# Shaping a minibinder for a FabA/FabZ dehydratase

The site on this target, the β-hydroxyacyl-(acyl-carrier-protein) dehydratase FabA/FabZ of Desulfocurvibacter africanus, mixes an exposed strand edge, nonpolar patches and charged side chains. A binder must displace water from this surface while finding partners for the polar groups it buries.

Target: MNRMRQEILAARLGEFGPLGEAYVGRFRFGHGFAGFAGHFPGYPLLPAVVQILVGQIVAEDLAQNETGAPLVAAAVEKAKFVREVRPGEEVLAECRRVMLKGCAGFEVRLSVNGEAASSFVLTAPQDAA

Starting binder, 63 residues: GNKSLTVDIEITEDGELEITLRVGDRERRVRIDLSSPISPYVLTPSELKLFIKNFLEEIKDEQ

Structures and binding changes alike come from a model's assessment of each interface, not from experiment. Each variant is built from and compared with the reference, the best design so far. Swaps are always in the binder.

## Variant 1

What does V42T do in the binder's first helix?

Prediction: It is predicted to impair binding. V42 rests against target A48 and F81, whereas threonine keeps only F81, and nearby binder residues lose contacts too. A hydroxyl probably suits this nonpolar spot less well than a methyl.

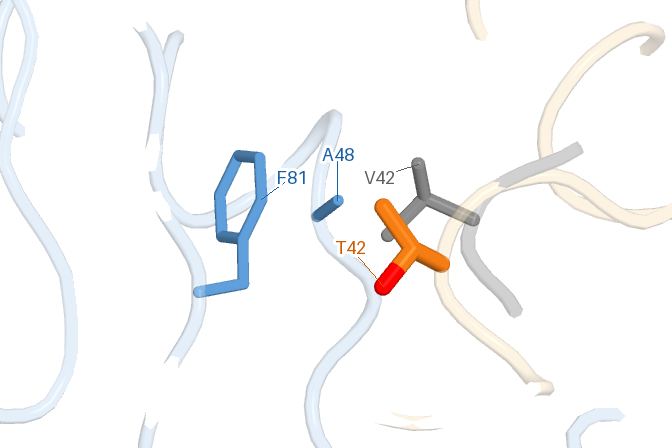
V42T beside target A48 and F81, with the old side chain gray, the new one orange and target residues blue. Only one of the repeated predictions is pictured each time, with dashes for its possible hydrogen bonds; only those that persist from model to model count as bonds in the text.

## Variant 2

How does the loop swap I38L fare?

Prediction: Modelled binding improves, making this the reference. Both isomers lie along target F81 through E84 and pair with the F81 backbone. Binder S36 gains a hydrogen bond to that backbone as S39 loses its own, so moving the branch point may let the loop settle differently.

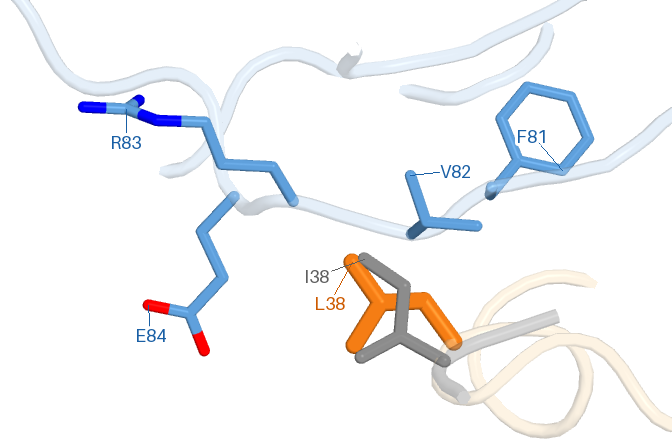
I38L with target F81, V82, R83 and E84.

## Variant 3

What follows from P37S/L38F in the same loop?

Prediction: The pair is expected to impair binding. Serine trades proline's contact with target V82 for a hydrogen bond to the F81 backbone. Phenylalanine keeps the backbone pairing but loses leucine's packing along target F81 through E84. Either a looser loop or a bulky ring could be responsible.

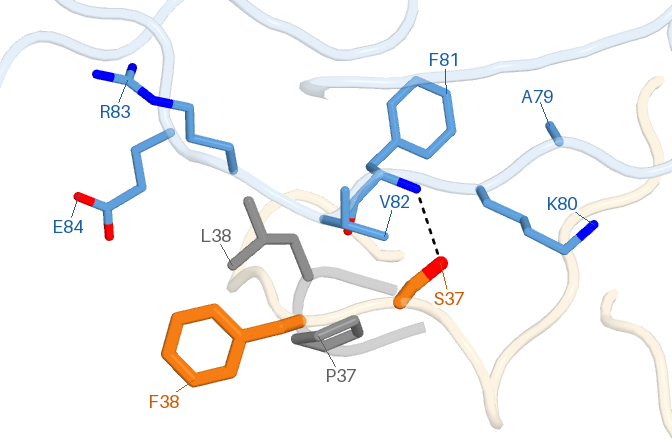
P37S/L38F near target A79 through E84.

## Variant 4

What about E47L/E58W in the second helix?

Prediction: Computed binding is severely impaired, and the model cannot place the binder reliably. In the reference, E47 hydrogen-bonds to target H39 and the A48 and V49 backbone, while E58 forms a salt bridge with target R5. Neither replacement can reproduce that chemistry, though their separate costs are unknown.

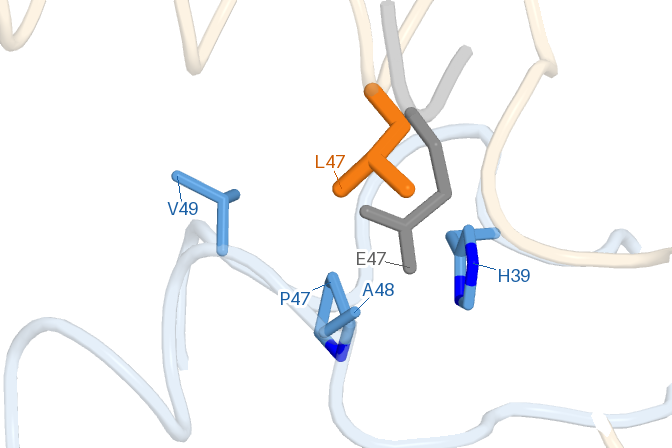
E47L with target H39, P47, A48 and V49.

## Variant 5

How does E27T/S36E change the interface?

Prediction: It is predicted to impair binding. Strand position 27 only grazes target A74 either way. In the loop, E36 touches target V82 but gives up serine's K80 contact and F81 backbone bond, and binder L38 loses its backbone pairing. The loop swap looks the likelier cause.

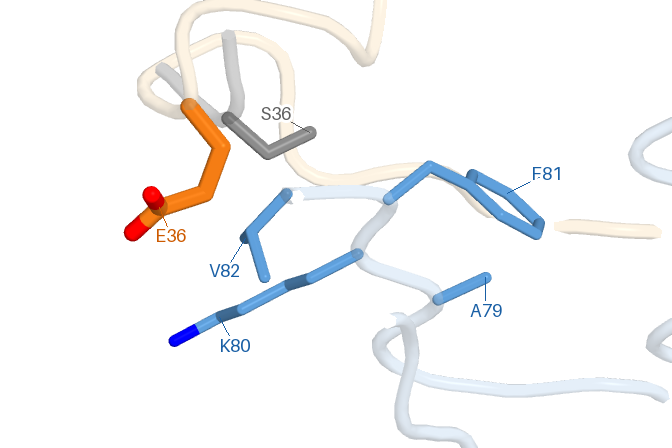
S36E near target A79, K80, F81 and V82.

## Variant 6

What happens with R29F/E47V?

Prediction: Modelled binding is impaired. F29 preserves the strand pairing and adds contact with target A75. V47 still touches target H39 but loses glutamate's hydrogen bonds and its packing against P47 and A48, which may outweigh that addition.

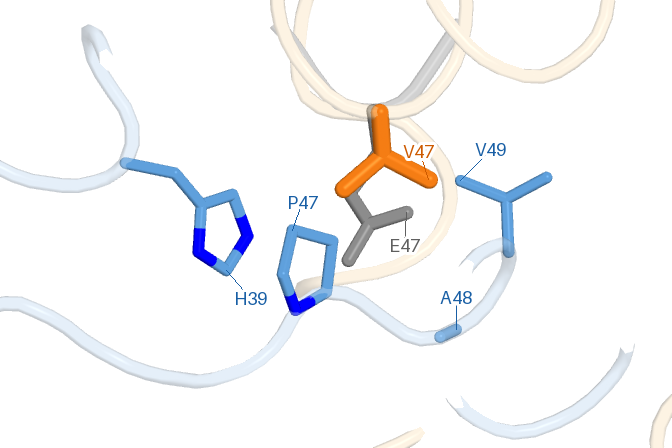
E47V with target H39, P47, A48 and V49.

## Variant 7

What is the effect of N54L in the second helix?

Prediction: The swap is predicted to improve binding and joins the reference. Asparagine hydrogen-bonds to target N2, whereas leucine nestles against target M4 and V49. Covering these nonpolar side chains is apparently worth more than the polar link.

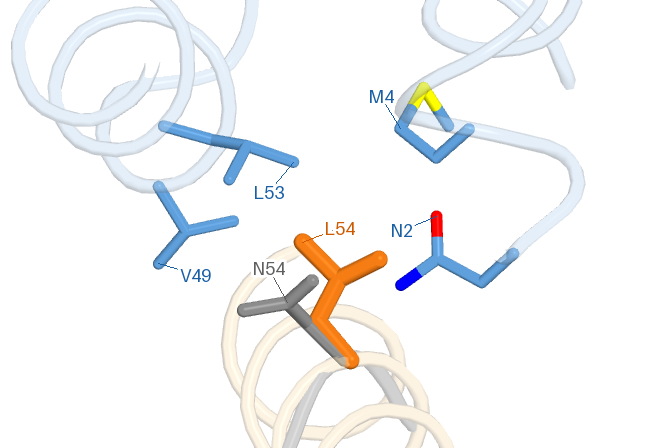
N54L with target N2, M4, V49 and L53.

## Variant 8

How does the strand respond to E27T/R28L?

Prediction: Computed binding improves, and both swaps are kept. T27 only brushes target A73 and A74. L28 exchanges arginine's hydrogen bonds to target Q56 and the A73 backbone for nonpolar contact with A74, while binder E58 gains contacts with target N2 and R5. Uncharged residues may fit here better, but neither swap is tested alone.

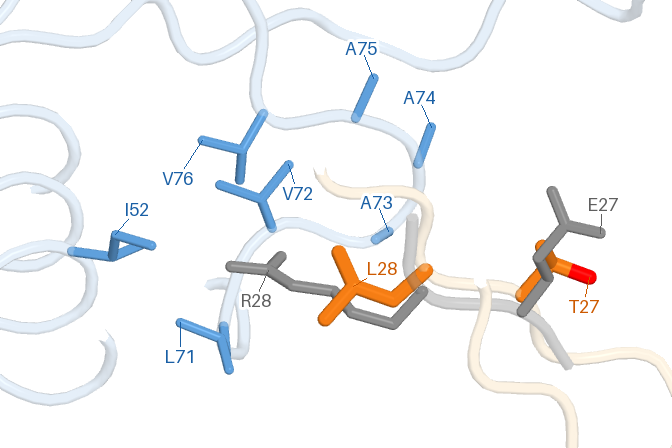
E27T/R28L near target I52 and L71 through V76.

## Variant 9

Does R31K matter further along the strand?

Prediction: Expected binding is essentially unchanged, so R31 stays. Lysine maintains the backbone bonds to target V76, K78 and A79 and the salt bridge with E77. Its approach to the similarly charged target K101 carries no evident cost.

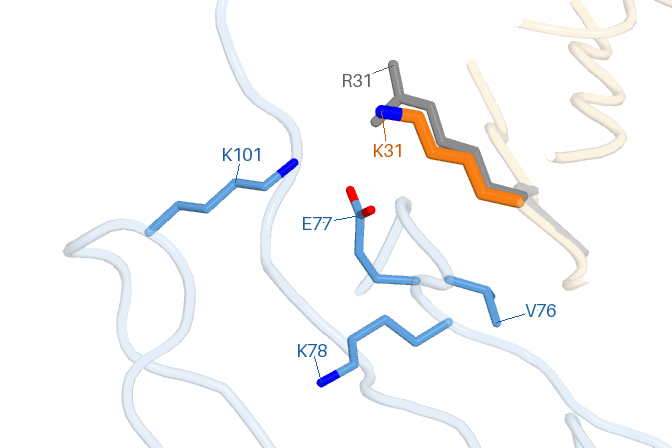
R31K with target V76, E77, K78 and K101.

## Variant 10

What comes of S4E/E57D?

Prediction: Together they are predicted to improve binding, and they enter the reference. Loop position 4 has no persistent contact with the target, and helix position 57 touches target N2 with either acid. The contacts do not explain the gain.

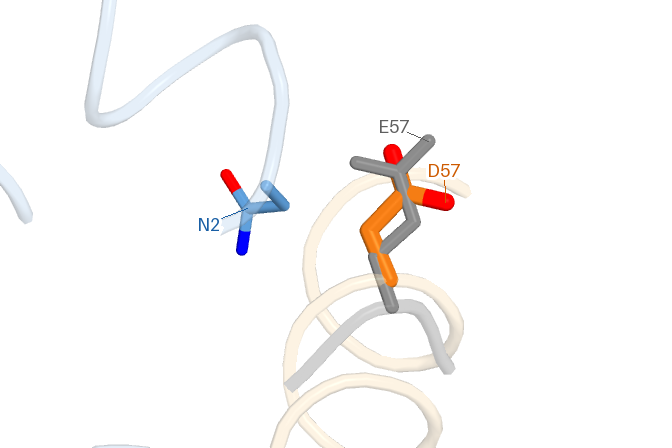
E57D beside target N2.

## Variant 11

How does R29T/S36E compare?

Prediction: It impairs modelled binding. T29 keeps the strand pairing but loses arginine's salt bridge with target E77. E36 touches target K80 and V82 without serine's bond to the F81 backbone, and binder Y41 loses its hydrogen bond to target E84. Either swap could be the cause.

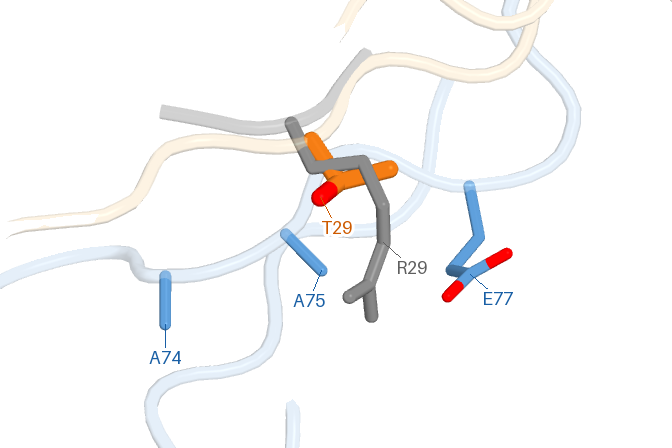
R29T near target A74, A75 and E77.

## Variant 12

What does S36E/S46A do?

Prediction: The combination is expected to impair binding. E36 again lacks the bond to target F81. In the second helix, alanine cannot replace serine's hydrogen bond to the target G38 backbone. Binder Y41 and T44 also lose contacts, suggesting a wider disturbance.

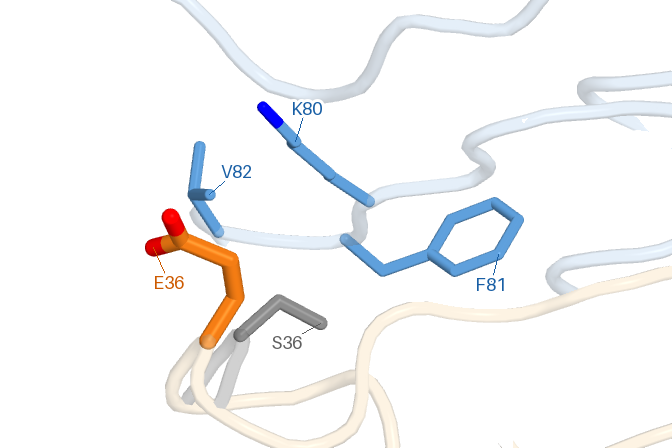
S36E with target K80, F81 and V82.

## Variant 13

What results from the strand swap I32E?

Prediction: Computed binding is sharply impaired. Isoleucine lies against target A79 and F81; glutamate keeps only F81, and binder Y41 loses contact with target L45 and E84. Stripping water from a carboxylate among nonpolar neighbors is probably costly.

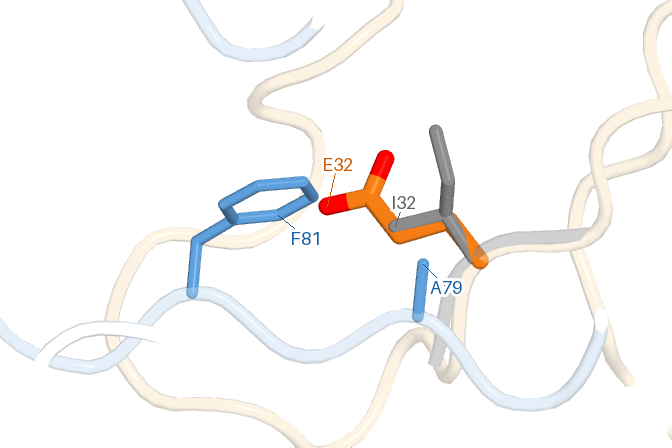
I32E beside target A79 and F81.

## Variant 14

How does the design take L38Q/E47T?

Prediction: It is predicted to impair binding greatly. Q38 keeps most of leucine's contacts but loses target E84, placing a polar amide where a hydrocarbon sat. T47 still hydrogen-bonds to target H39 but seems too short to reach P47 and A48. Both changes may contribute.

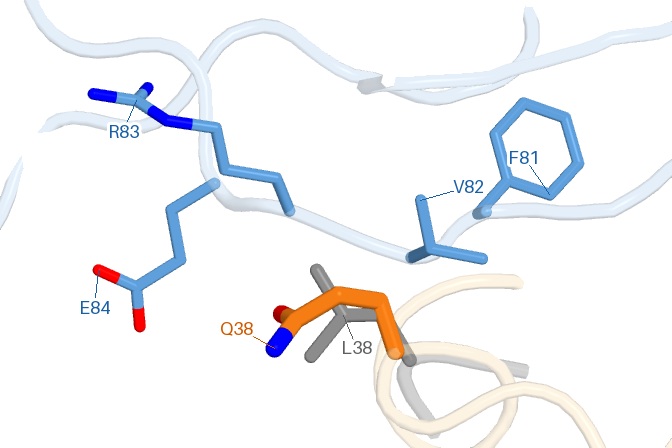
L38Q with target F81, V82, R83 and E84.

## Variant 15

What does S36E do alone?

Prediction: It impairs modelled binding. Glutamate adds contact with target V82, and binder S39 regains its bonds to F81, but the S36 bond to F81 and the Y41 bond to target E84 disappear. A small hydroxyl seems to suit this loop better, which could account for the earlier S36E combinations.

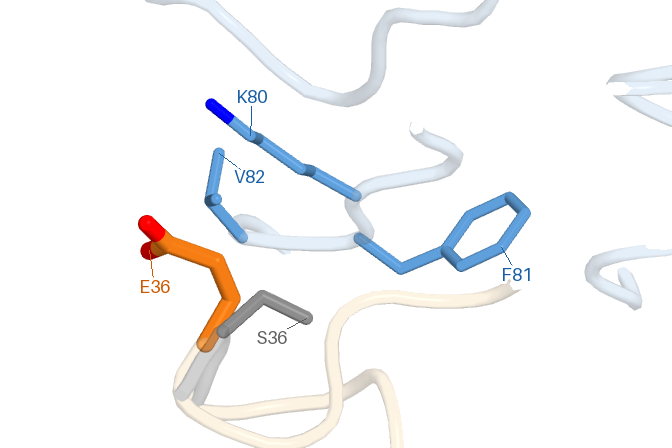
S36E alone, with target K80, F81 and V82.

## Variant 16

What about Y41I in the first helix?

Prediction: Expected binding is impaired. Tyrosine spans target F40 and L45 and hydrogen-bonds to E84, whereas isoleucine retains only F40. Both the ring's reach and its hydroxyl plausibly help.

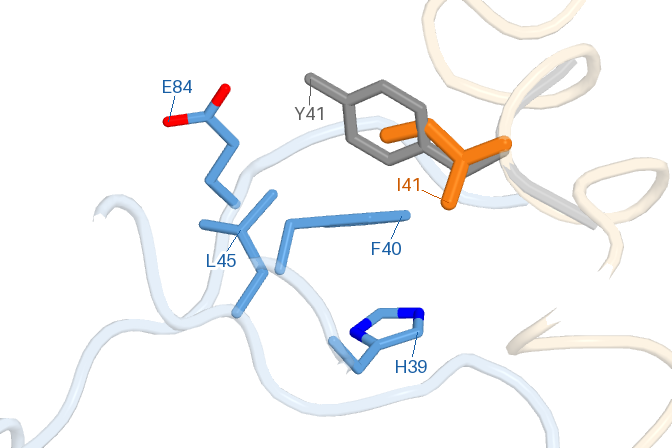
Y41I near target H39, F40, L45 and E84.

## Variant 17

What does R29T do alone?

Prediction: Computed binding holds about level, and R29 is retained. The salt bridge with target E77 goes, while the backbone bonds to A74 and V76 persist. That bridge thus seems dispensable, pointing to S36E as the liability in variant 11.

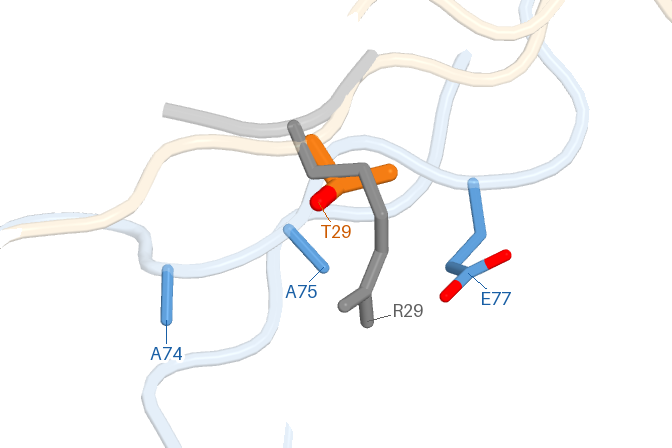
R29T alone, near target A74, A75 and E77.

## Variant 18

How does L50R fare in the second helix?

Prediction: It is predicted to impair binding severely. Arginine keeps leucine's contacts with target P47 and V49, adds H39, and hydrogen-bonds to the G35 and A37 backbone. However, binder L54 slips from target M4 toward L53, and Y41 loses target E84. The new bonds probably cannot repay crowding a long, charged group into this patch.

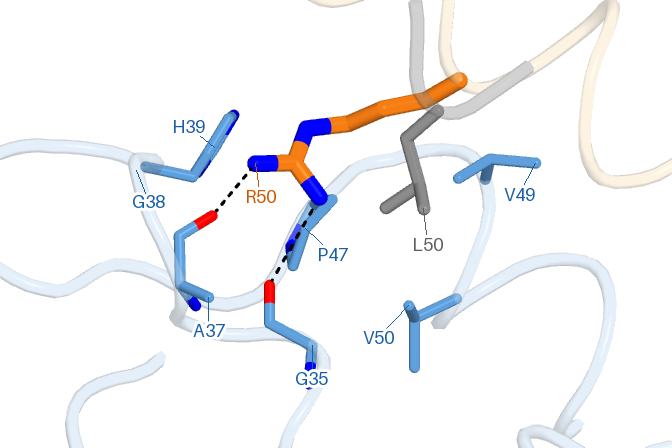
L50R with target G35, A37, H39, P47 and V49.

## What this target wants

The best design, from variant 10, carries S4E/E27T/R28L/I38L/N54L/E57D and is predicted to bind far better than the start, with a confidently modelled interface.

Final binder: GNKELTVDIEITEDGELEITLRVGDRTLRVRIDLSSPLSPYVLTPSELKLFIKLFLDEIKDEQ

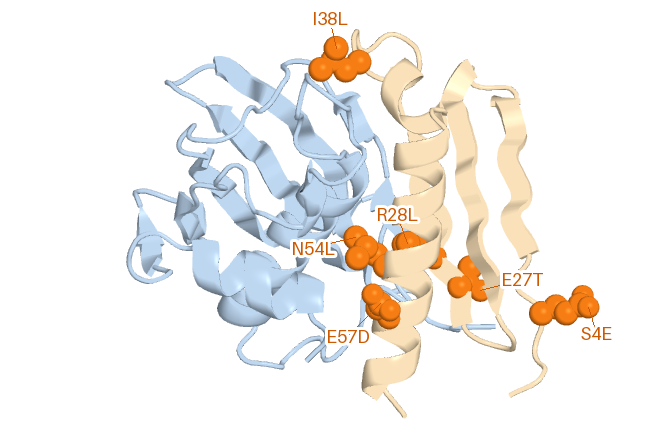
The final complex, with the target pale blue, the binder pale orange and side chains that differ from the start as orange spheres.

The predictions favor a binder strand paired backbone to backbone with target V72 through A79, with some side-chain freedom: threonine serves at binder position 29, and lysine at 31. They favor aliphatic side chains at binder I32, L38 and V42 around target F81, and at L50 and L54 around target V49.

Among the binder's polar residues, they favor a small serine at 36 for the target F81 backbone, and tyrosine at 41 to reach target L45 and E84. Glutamate at 47, facing target H39 and the A48 backbone, also looks worth keeping, although it is only ever replaced alongside another swap.

Above all, the predictions argue against charge at binder positions 32 and 50, and also against glutamate at 36 and threonine at 42. Extra hydrogen bonds are not expected to help when they come at the expense of nonpolar fit.